# Mutating a nanobody against ADP-ribosyl-(dinitrogen reductase) hydrolase

The surface in question was a helix near the target's N-terminus, the loop running out of it, and the neighbouring strands and loops. It offered a mix of aromatic, aliphatic and charged side chains. The target was an ADP-ribosyl-(dinitrogen reductase) hydrolase from Pseudomonadota, possibly just one domain of it, and the binder was a 124-residue nanobody (VHH). Every structure and every effect on binding below was computed, not measured.

Target sequence: MVTRHKVSEAEIHEAFASRDGGILEDTRAENRTIPPTLWFIAETFKGRLLKIVFIQDGENTIIKTAYEPNREEIRIYDKYKD

Starting nanobody: QVQLQESGGGLVQAGGSLRLSCTVSGRISSDYNMGWFRQAAGKGREFVAAMMSFPNFTYHTDSVKGRFTISKDSAKNTMYLQMNSLKPEDTAVYYCAHRVPGRGTRIRERYDNWGQGTQVTVSS

Residues are numbered sequentially along each chain, with no antibody scheme. Both chains have an F54, so watch which one is meant. Each mutant was built on the best design so far and compared with it. At first that was the starting nanobody, which could not be placed on the target with confidence.

## F54L

Introduced into the binder, F54L gave a lower predicted affinity. It replaced an aromatic ring in CDR2 with a smaller, branched hydrophobic side chain. Neither version had a reliable placement, so the drop could not be traced to a contact. The starting design stayed in place.

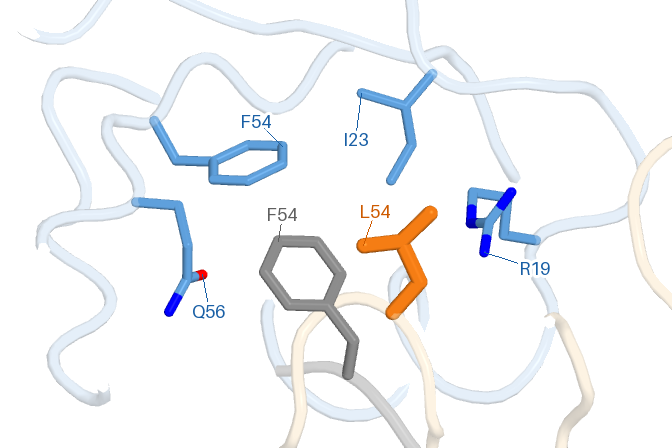
Binder F54L near target R19, I23, F54 and Q56, with the old side chain gray, the new one orange and target residues blue. Only one of the repeated predictions is pictured each time, with dashes for its possible hydrogen bonds; the discussion ignores those that don't recur across predictions.

## R110L

After R110L, the binder was predicted to hold the target about as tightly as the best design so far. Removing this positive charge from CDR3 left the docking just as uncertain, and the mutation was not kept.

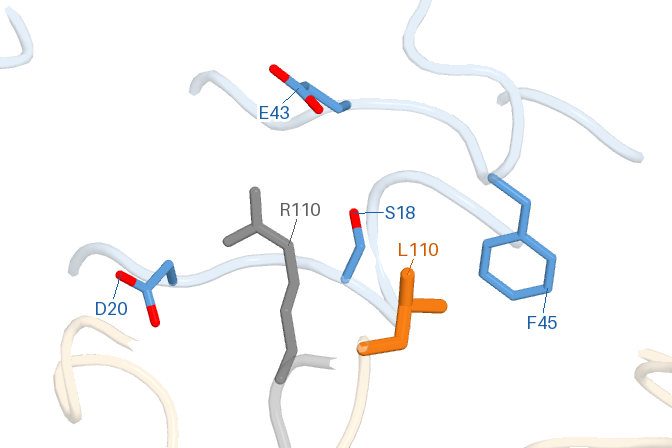
Binder R110L with target S18, D20, E43 and F45.

## F54L and F57M

The binder bearing F54L and F57M was predicted to stick worse than the best design so far. Both CDR2 phenylalanines lost their rings, and there was still no dependable complex to inspect. F54L had already done harm alone, so this said little about methionine at 57. The pair was dropped.

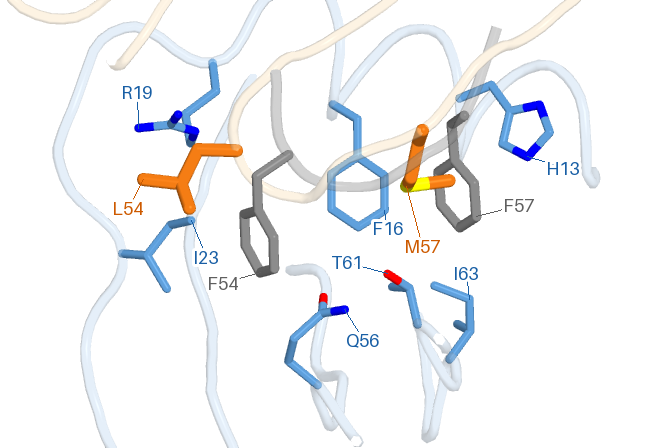
Binder F54L and F57M with target residues including H13, F16, I23, Q56 and T61.

## F54N

F54N appeared detrimental to predicted binding and was discarded. The placement remained unresolved. Still, both a hydrophobic and a polar replacement had now fallen short, which suggested that the size or flat shape of phenylalanine mattered at this CDR2 position.

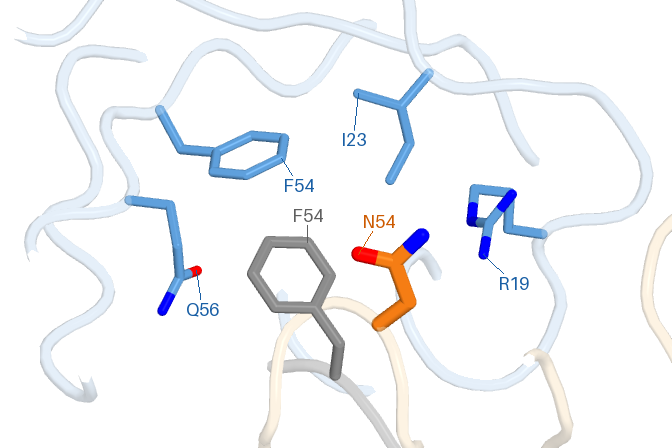
Binder F54N with target R19, I23, F54 and Q56.

## R99E

As for R99E, the binder ended up binding worse in the prediction. This reversed a charge near the start of CDR3. An acid there may have been a poor match for the target, but with no trustworthy docking for either version, that was only a guess. R99 stayed.

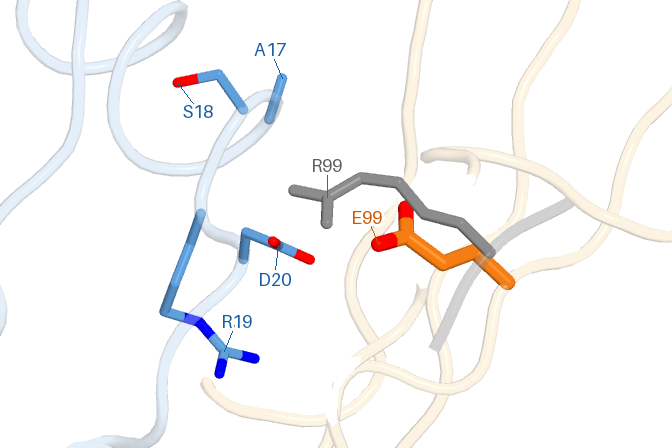
Binder R99E with target A17, S18, R19 and D20.

## T105S

On a quick pass, T105S seemed neutral for computed binding. This CDR3 mutation kept the hydroxyl and removed only a methyl group. The binder still had no well-defined position on the target, and the threonine was retained.

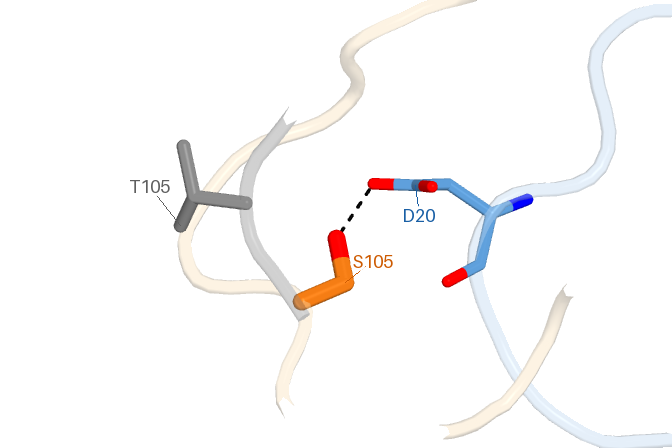
Binder T105S with target D20.

## G104Y

Once G104Y was introduced, the predicted affinity fell. A bulky ring in place of glycine could have restricted the shapes open to CDR3, but both complexes were too uncertain to show a cause. The starting nanobody remained the best design so far.

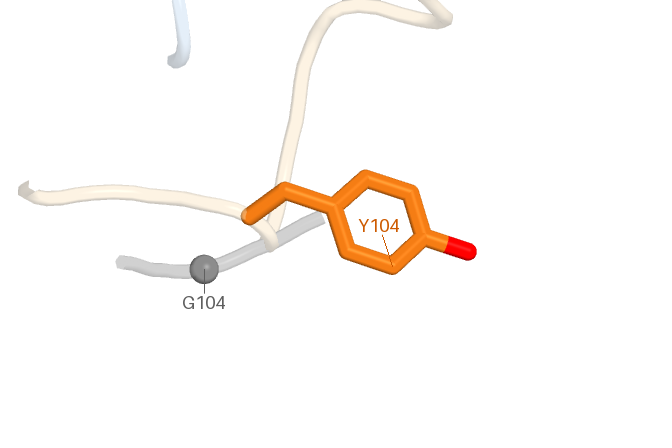
Binder G104Y, with the old binder laid onto the new pose and no target residue close enough to draw.

## M52N

With M52N, the binder was expected to grip the target about as well as before. Exchanging a long hydrophobic side chain in CDR2 for a shorter polar one did not settle where the nanobody sat. The mutation was not carried forward.

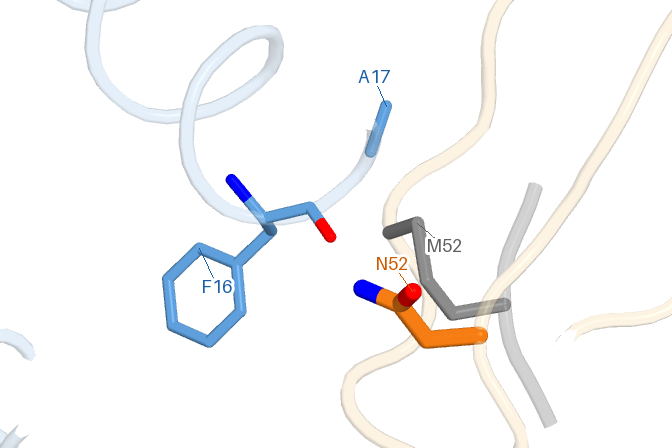
Binder M52N with target F16 and A17.

## F57I and G104R

The binder carrying F57I and G104R was predicted to stick better than the best design so far, and both mutations were kept. For the first time there was a credible complex. In CDR2, I57 rested against target F16 and T61, while R104 in CDR3 made no consistent contact with the target.

A compact, branched hydrophobic residue is a sensible partner for a phenyl ring and a threonine methyl, so it was tempting to credit I57. However, the mutations arrived together, and R104 could have acted through loop shape or overall charge. The gain belonged to the pair.

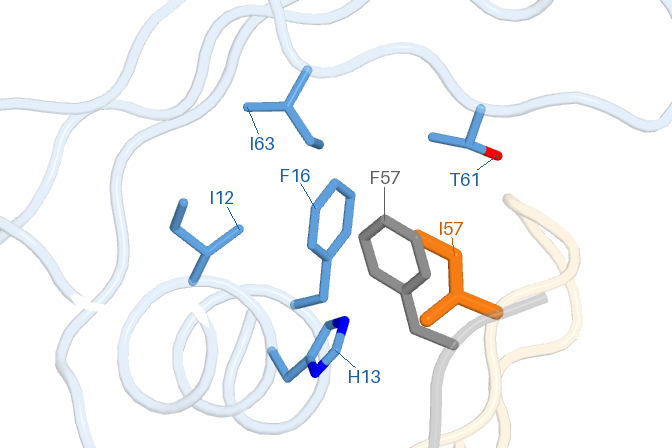
Binder F57I with target I12, H13, F16, T61 and I63.

## M52P

M52P appeared strongly beneficial to predicted binding, and this mutant became the best design so far. M52 had lain against F16 and A17 on the target helix, whereas P52 only grazed F16. Nearby, binder I57 gained packing against target H13, and the backbone of binder T58 formed a hydrogen bond to that same histidine. Binder Y59 lost its contact with H13, and binder P101 lost its contact with target R19.

The mutated residue thus touched less of the target while the design improved. Proline restricts the backbone, so it plausibly held CDR2 in a shape that seated the following residues against the helix. Shortening the side chain with M52N had not helped, which fitted that reading, although it was tested on a different background.

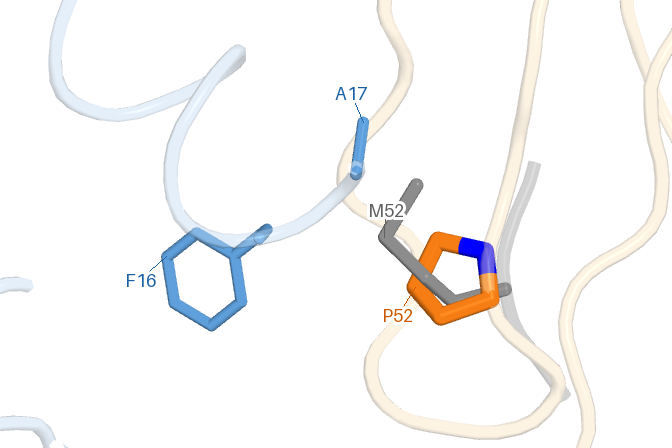
Binder M52P with target F16 and A17.

## F54L on the updated binder

This time F54L left the binder with far worse predicted binding, and it was rejected. In the best design so far, binder F54 nestled against target I23, L38, F54 and Q56, a mostly hydrophobic patch formed by strand and loop residues. With leucine, the complex could no longer be placed reliably.

All the replacements tried here pointed the same way. The ring probably served as an anchor, spanning the patch and meeting the target's own phenylalanine in a way that neither leucine nor asparagine could match.

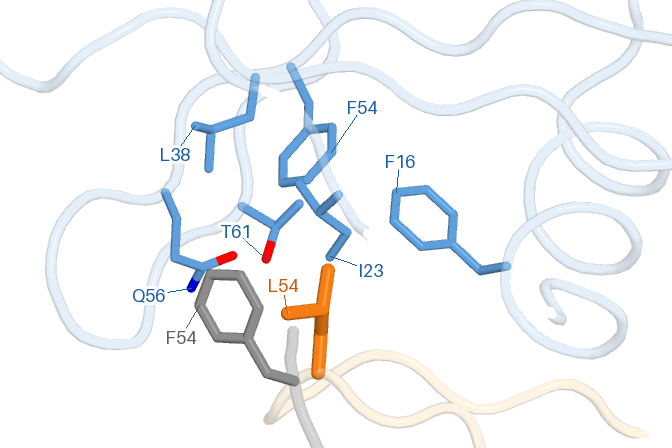
Binder F54L with target F16, I23, L38, F54, Q56 and T61.

## E109F

At a quick look, E109F seemed to make no real difference to predicted binding. Binder E109, in CDR3, had no persistent partner on the target, while the new phenylalanine lay against target A17, S18 and F45. The added contacts did not explain the flat result, though a cost in loop arrangement might have offset them. More packing did not automatically make a better design, and E109 stayed.

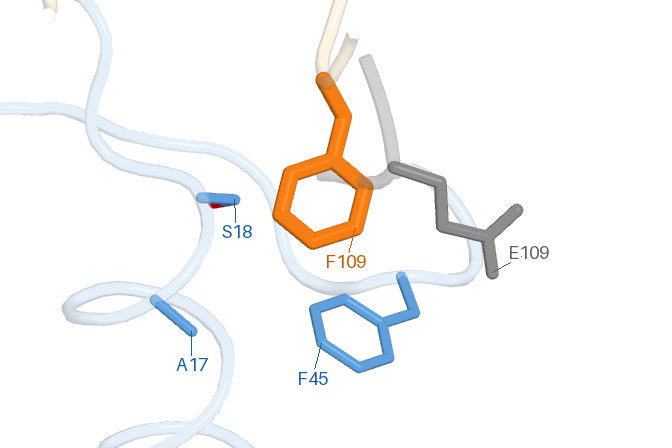
Binder E109F with target A17, S18 and F45, the old binder laid onto the new pose.

## Y59L

Putting Y59L into the binder sharply reduced its predicted affinity. Y59, in CDR2, had leaned on target E14 and F45. Leucine still touched both and also reached H13. Elsewhere, binder R110 gained a hydrogen bond to target S18, and binder P55 came away from target F54.

Those contacts did not account for so large a loss. A branched side chain may have sat awkwardly between the helix and target F45 where a flat ring had fitted. The tyrosine was retained.

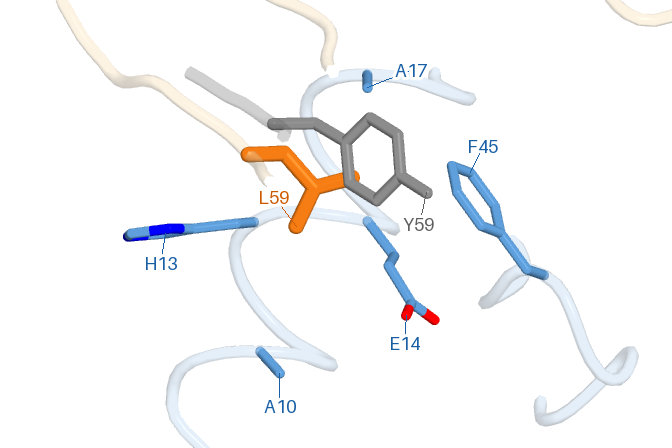
Binder Y59L with target A10, H13, E14, A17 and F45.

## Y59E and R108K

After Y59E and R108K, the binder was predicted to hold on far more loosely than the best design so far. Beforehand, binder Y59 had contacted target E14 and F45, and binder R108 in CDR3 had also rested on F45. The double mutant had no convincing placement and was dropped.

Glutamate at 59 would have brought a negative charge close to target E14, and lysine lacks the flat guanidinium group that lets arginine lie against an aromatic ring. Either could have hurt, and this mutant did not separate them.

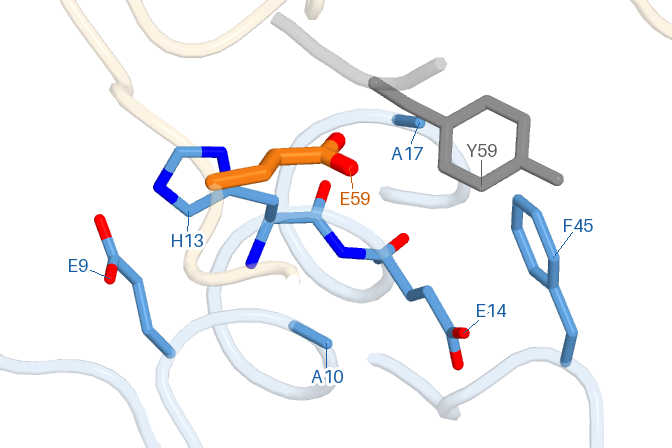
Binder Y59E with target residues including E9, H13, E14 and F45, the mutant laid onto the earlier design's pose.

## Y59A and R104V

The binder bearing Y59A and R104V was expected to stick about as well as the best design so far, and neither mutation was kept. A59 preserved the tyrosine's contacts with target E14 and F45 and added H13. V104 sat against target D20, which R104 had only brushed. Binder N33 gained a hydrogen bond to the backbone of target R19, while binder P55 again lost touch with target F54.

That P55 contact had also gone with Y59L, so its loss alone could not explain the earlier drop. A ring at 59 was apparently not indispensable either. Alanine may have been small enough to avoid a poor fit, or V104 may have made up for a loss at 59.

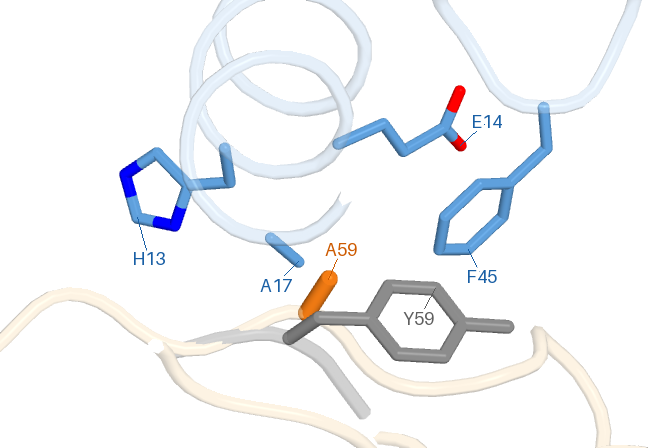
Binder Y59A with target H13, E14, A17 and F45.

## N33I

N33I appeared highly favorable for predicted binding and was carried forward. In CDR1, N33 had made only glancing contact with target F16, A17 and R19. Isoleucine packed properly against R19. Binder Y59 also gained a contact with target A17, and binder P101 recovered its contact with R19.

An arginine has a stretch of hydrocarbon below its charged tip, which makes a good surface for a hydrophobic neighbour. Isoleucine probably exploited that and avoided the cost of partly burying a poorly paired amide. The gains in CDR2 and CDR3 suggested that the whole binder had settled more snugly.

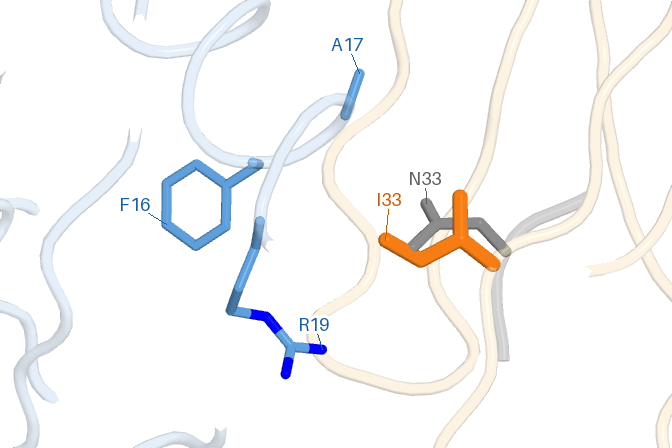
Binder N33I with target F16, A17 and R19.

## A50L

In the case of A50L, the binder ended up with weaker modelled binding, so alanine stayed. A50, at the start of CDR2, had only just reached target A17, and leucine pressed against it. Binder R104 gained packing against target D20, but binder Y59 lost its contact with A17. The larger side chain probably crowded an area that was already well filled, taking A17 at the tyrosine's expense.

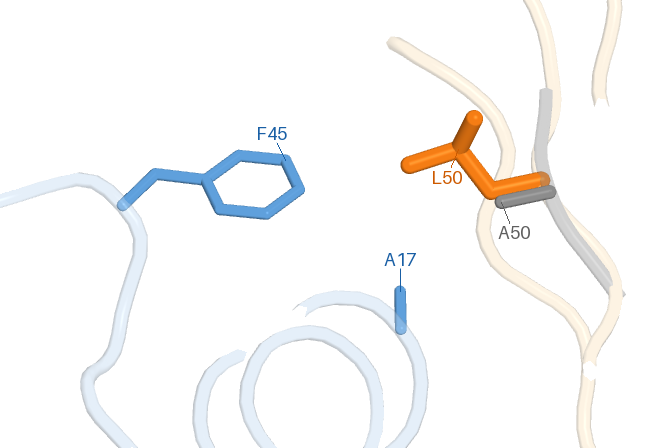
Binder A50L with target A17 and F45.

## G102P

On a first reading, G102P seemed to hurt predicted binding, and it was not adopted. G102 in CDR3 had made a backbone-to-backbone hydrogen bond with target D20. Proline merely skimmed D20 and G21, and the salt bridge between binder R99 and target D20 disappeared as well.

Proline has no backbone NH to donate and cannot adopt many of glycine's conformations. Either limitation could have spoiled the fit of CDR3 to the target loop. The stiffness that apparently suited position 52 was a liability here.

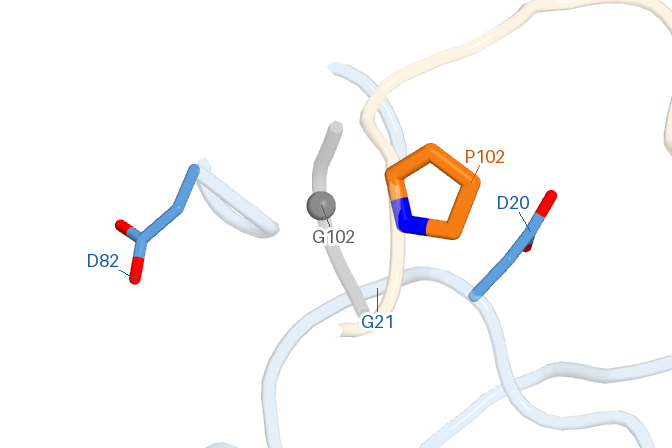
Binder G102P with target D20, G21 and D82.

## T58V

Introduced into the binder, T58V left the predicted affinity essentially unchanged. Both T58 and V58 hydrogen-bonded to target H13 through the CDR2 backbone. Replacing the side-chain hydroxyl with a methyl left that bond intact, which probably explained the tolerance. The threonine was kept.

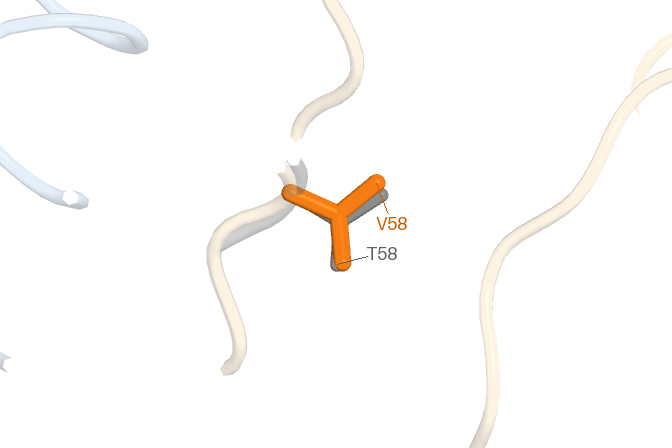
Binder T58V, with no target residue close enough to draw.

## The final design and what the target favors

The best design overall carried N33I, M52P, F57I and G104R. It was predicted to bind far better than the starting nanobody, and its interface was modelled with confidence.

Final sequence: QVQLQESGGGLVQAGGSLRLSCTVSGRISSDYIMGWFRQAAGKGREFVAAMPSFPNITYHTDSVKGRFTISKDSAKNTMYLQMNSLKPEDTAVYYCAHRVPGRRTRIRERYDNWGQGTQVTVSS

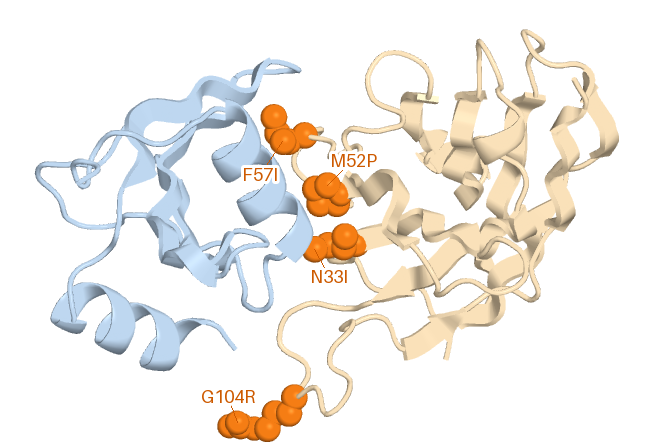
The final complex, with the target pale blue, the binder pale orange and the side chains that differ from the start as orange spheres.

On the target's strands and helix, the predictions favored a hydrophobic CDR2. Binder F54 was the clearest side-chain requirement, with its ring against target I23, L38, F54 and Q56. Next to it, binder P55 met target F16, F54 and T61, and binder I57 covered target H13, F16 and T61. Proline at 52 seemed to help through loop shape, while position 58 bonded to H13 through its backbone and accepted threonine or valine. Tyrosine was the safest choice at 59, spanning target E14, A17 and F45, and framework F47 of the binder also lay against F45.

At the target's R19–D20 loop, the predictions favored hydrophobic packing alongside complementary charges. Binder I33 and P101 packed against R19, with P101 also touching D20, and binder D31 formed a salt bridge with R19. Binder R99 paired with D20 and hydrogen-bonded to the backbone of target A17, S18 and R19, which in hindsight offered a likely reason for the R99E result. Glycine at 102 allowed a backbone bond to D20.

The changes to avoid, as predicted, were leucine or asparagine at binder position 54, glutamate at 99, proline at 102, leucine at 50 or 59, and the Y59E and R108K pair. Tyrosine at 104 was also unfavorable on the starting background. Extra contacts alone were a poor guide, and the predictions favored side chains that fitted their own spot while leaving neighbouring residues well seated on the target.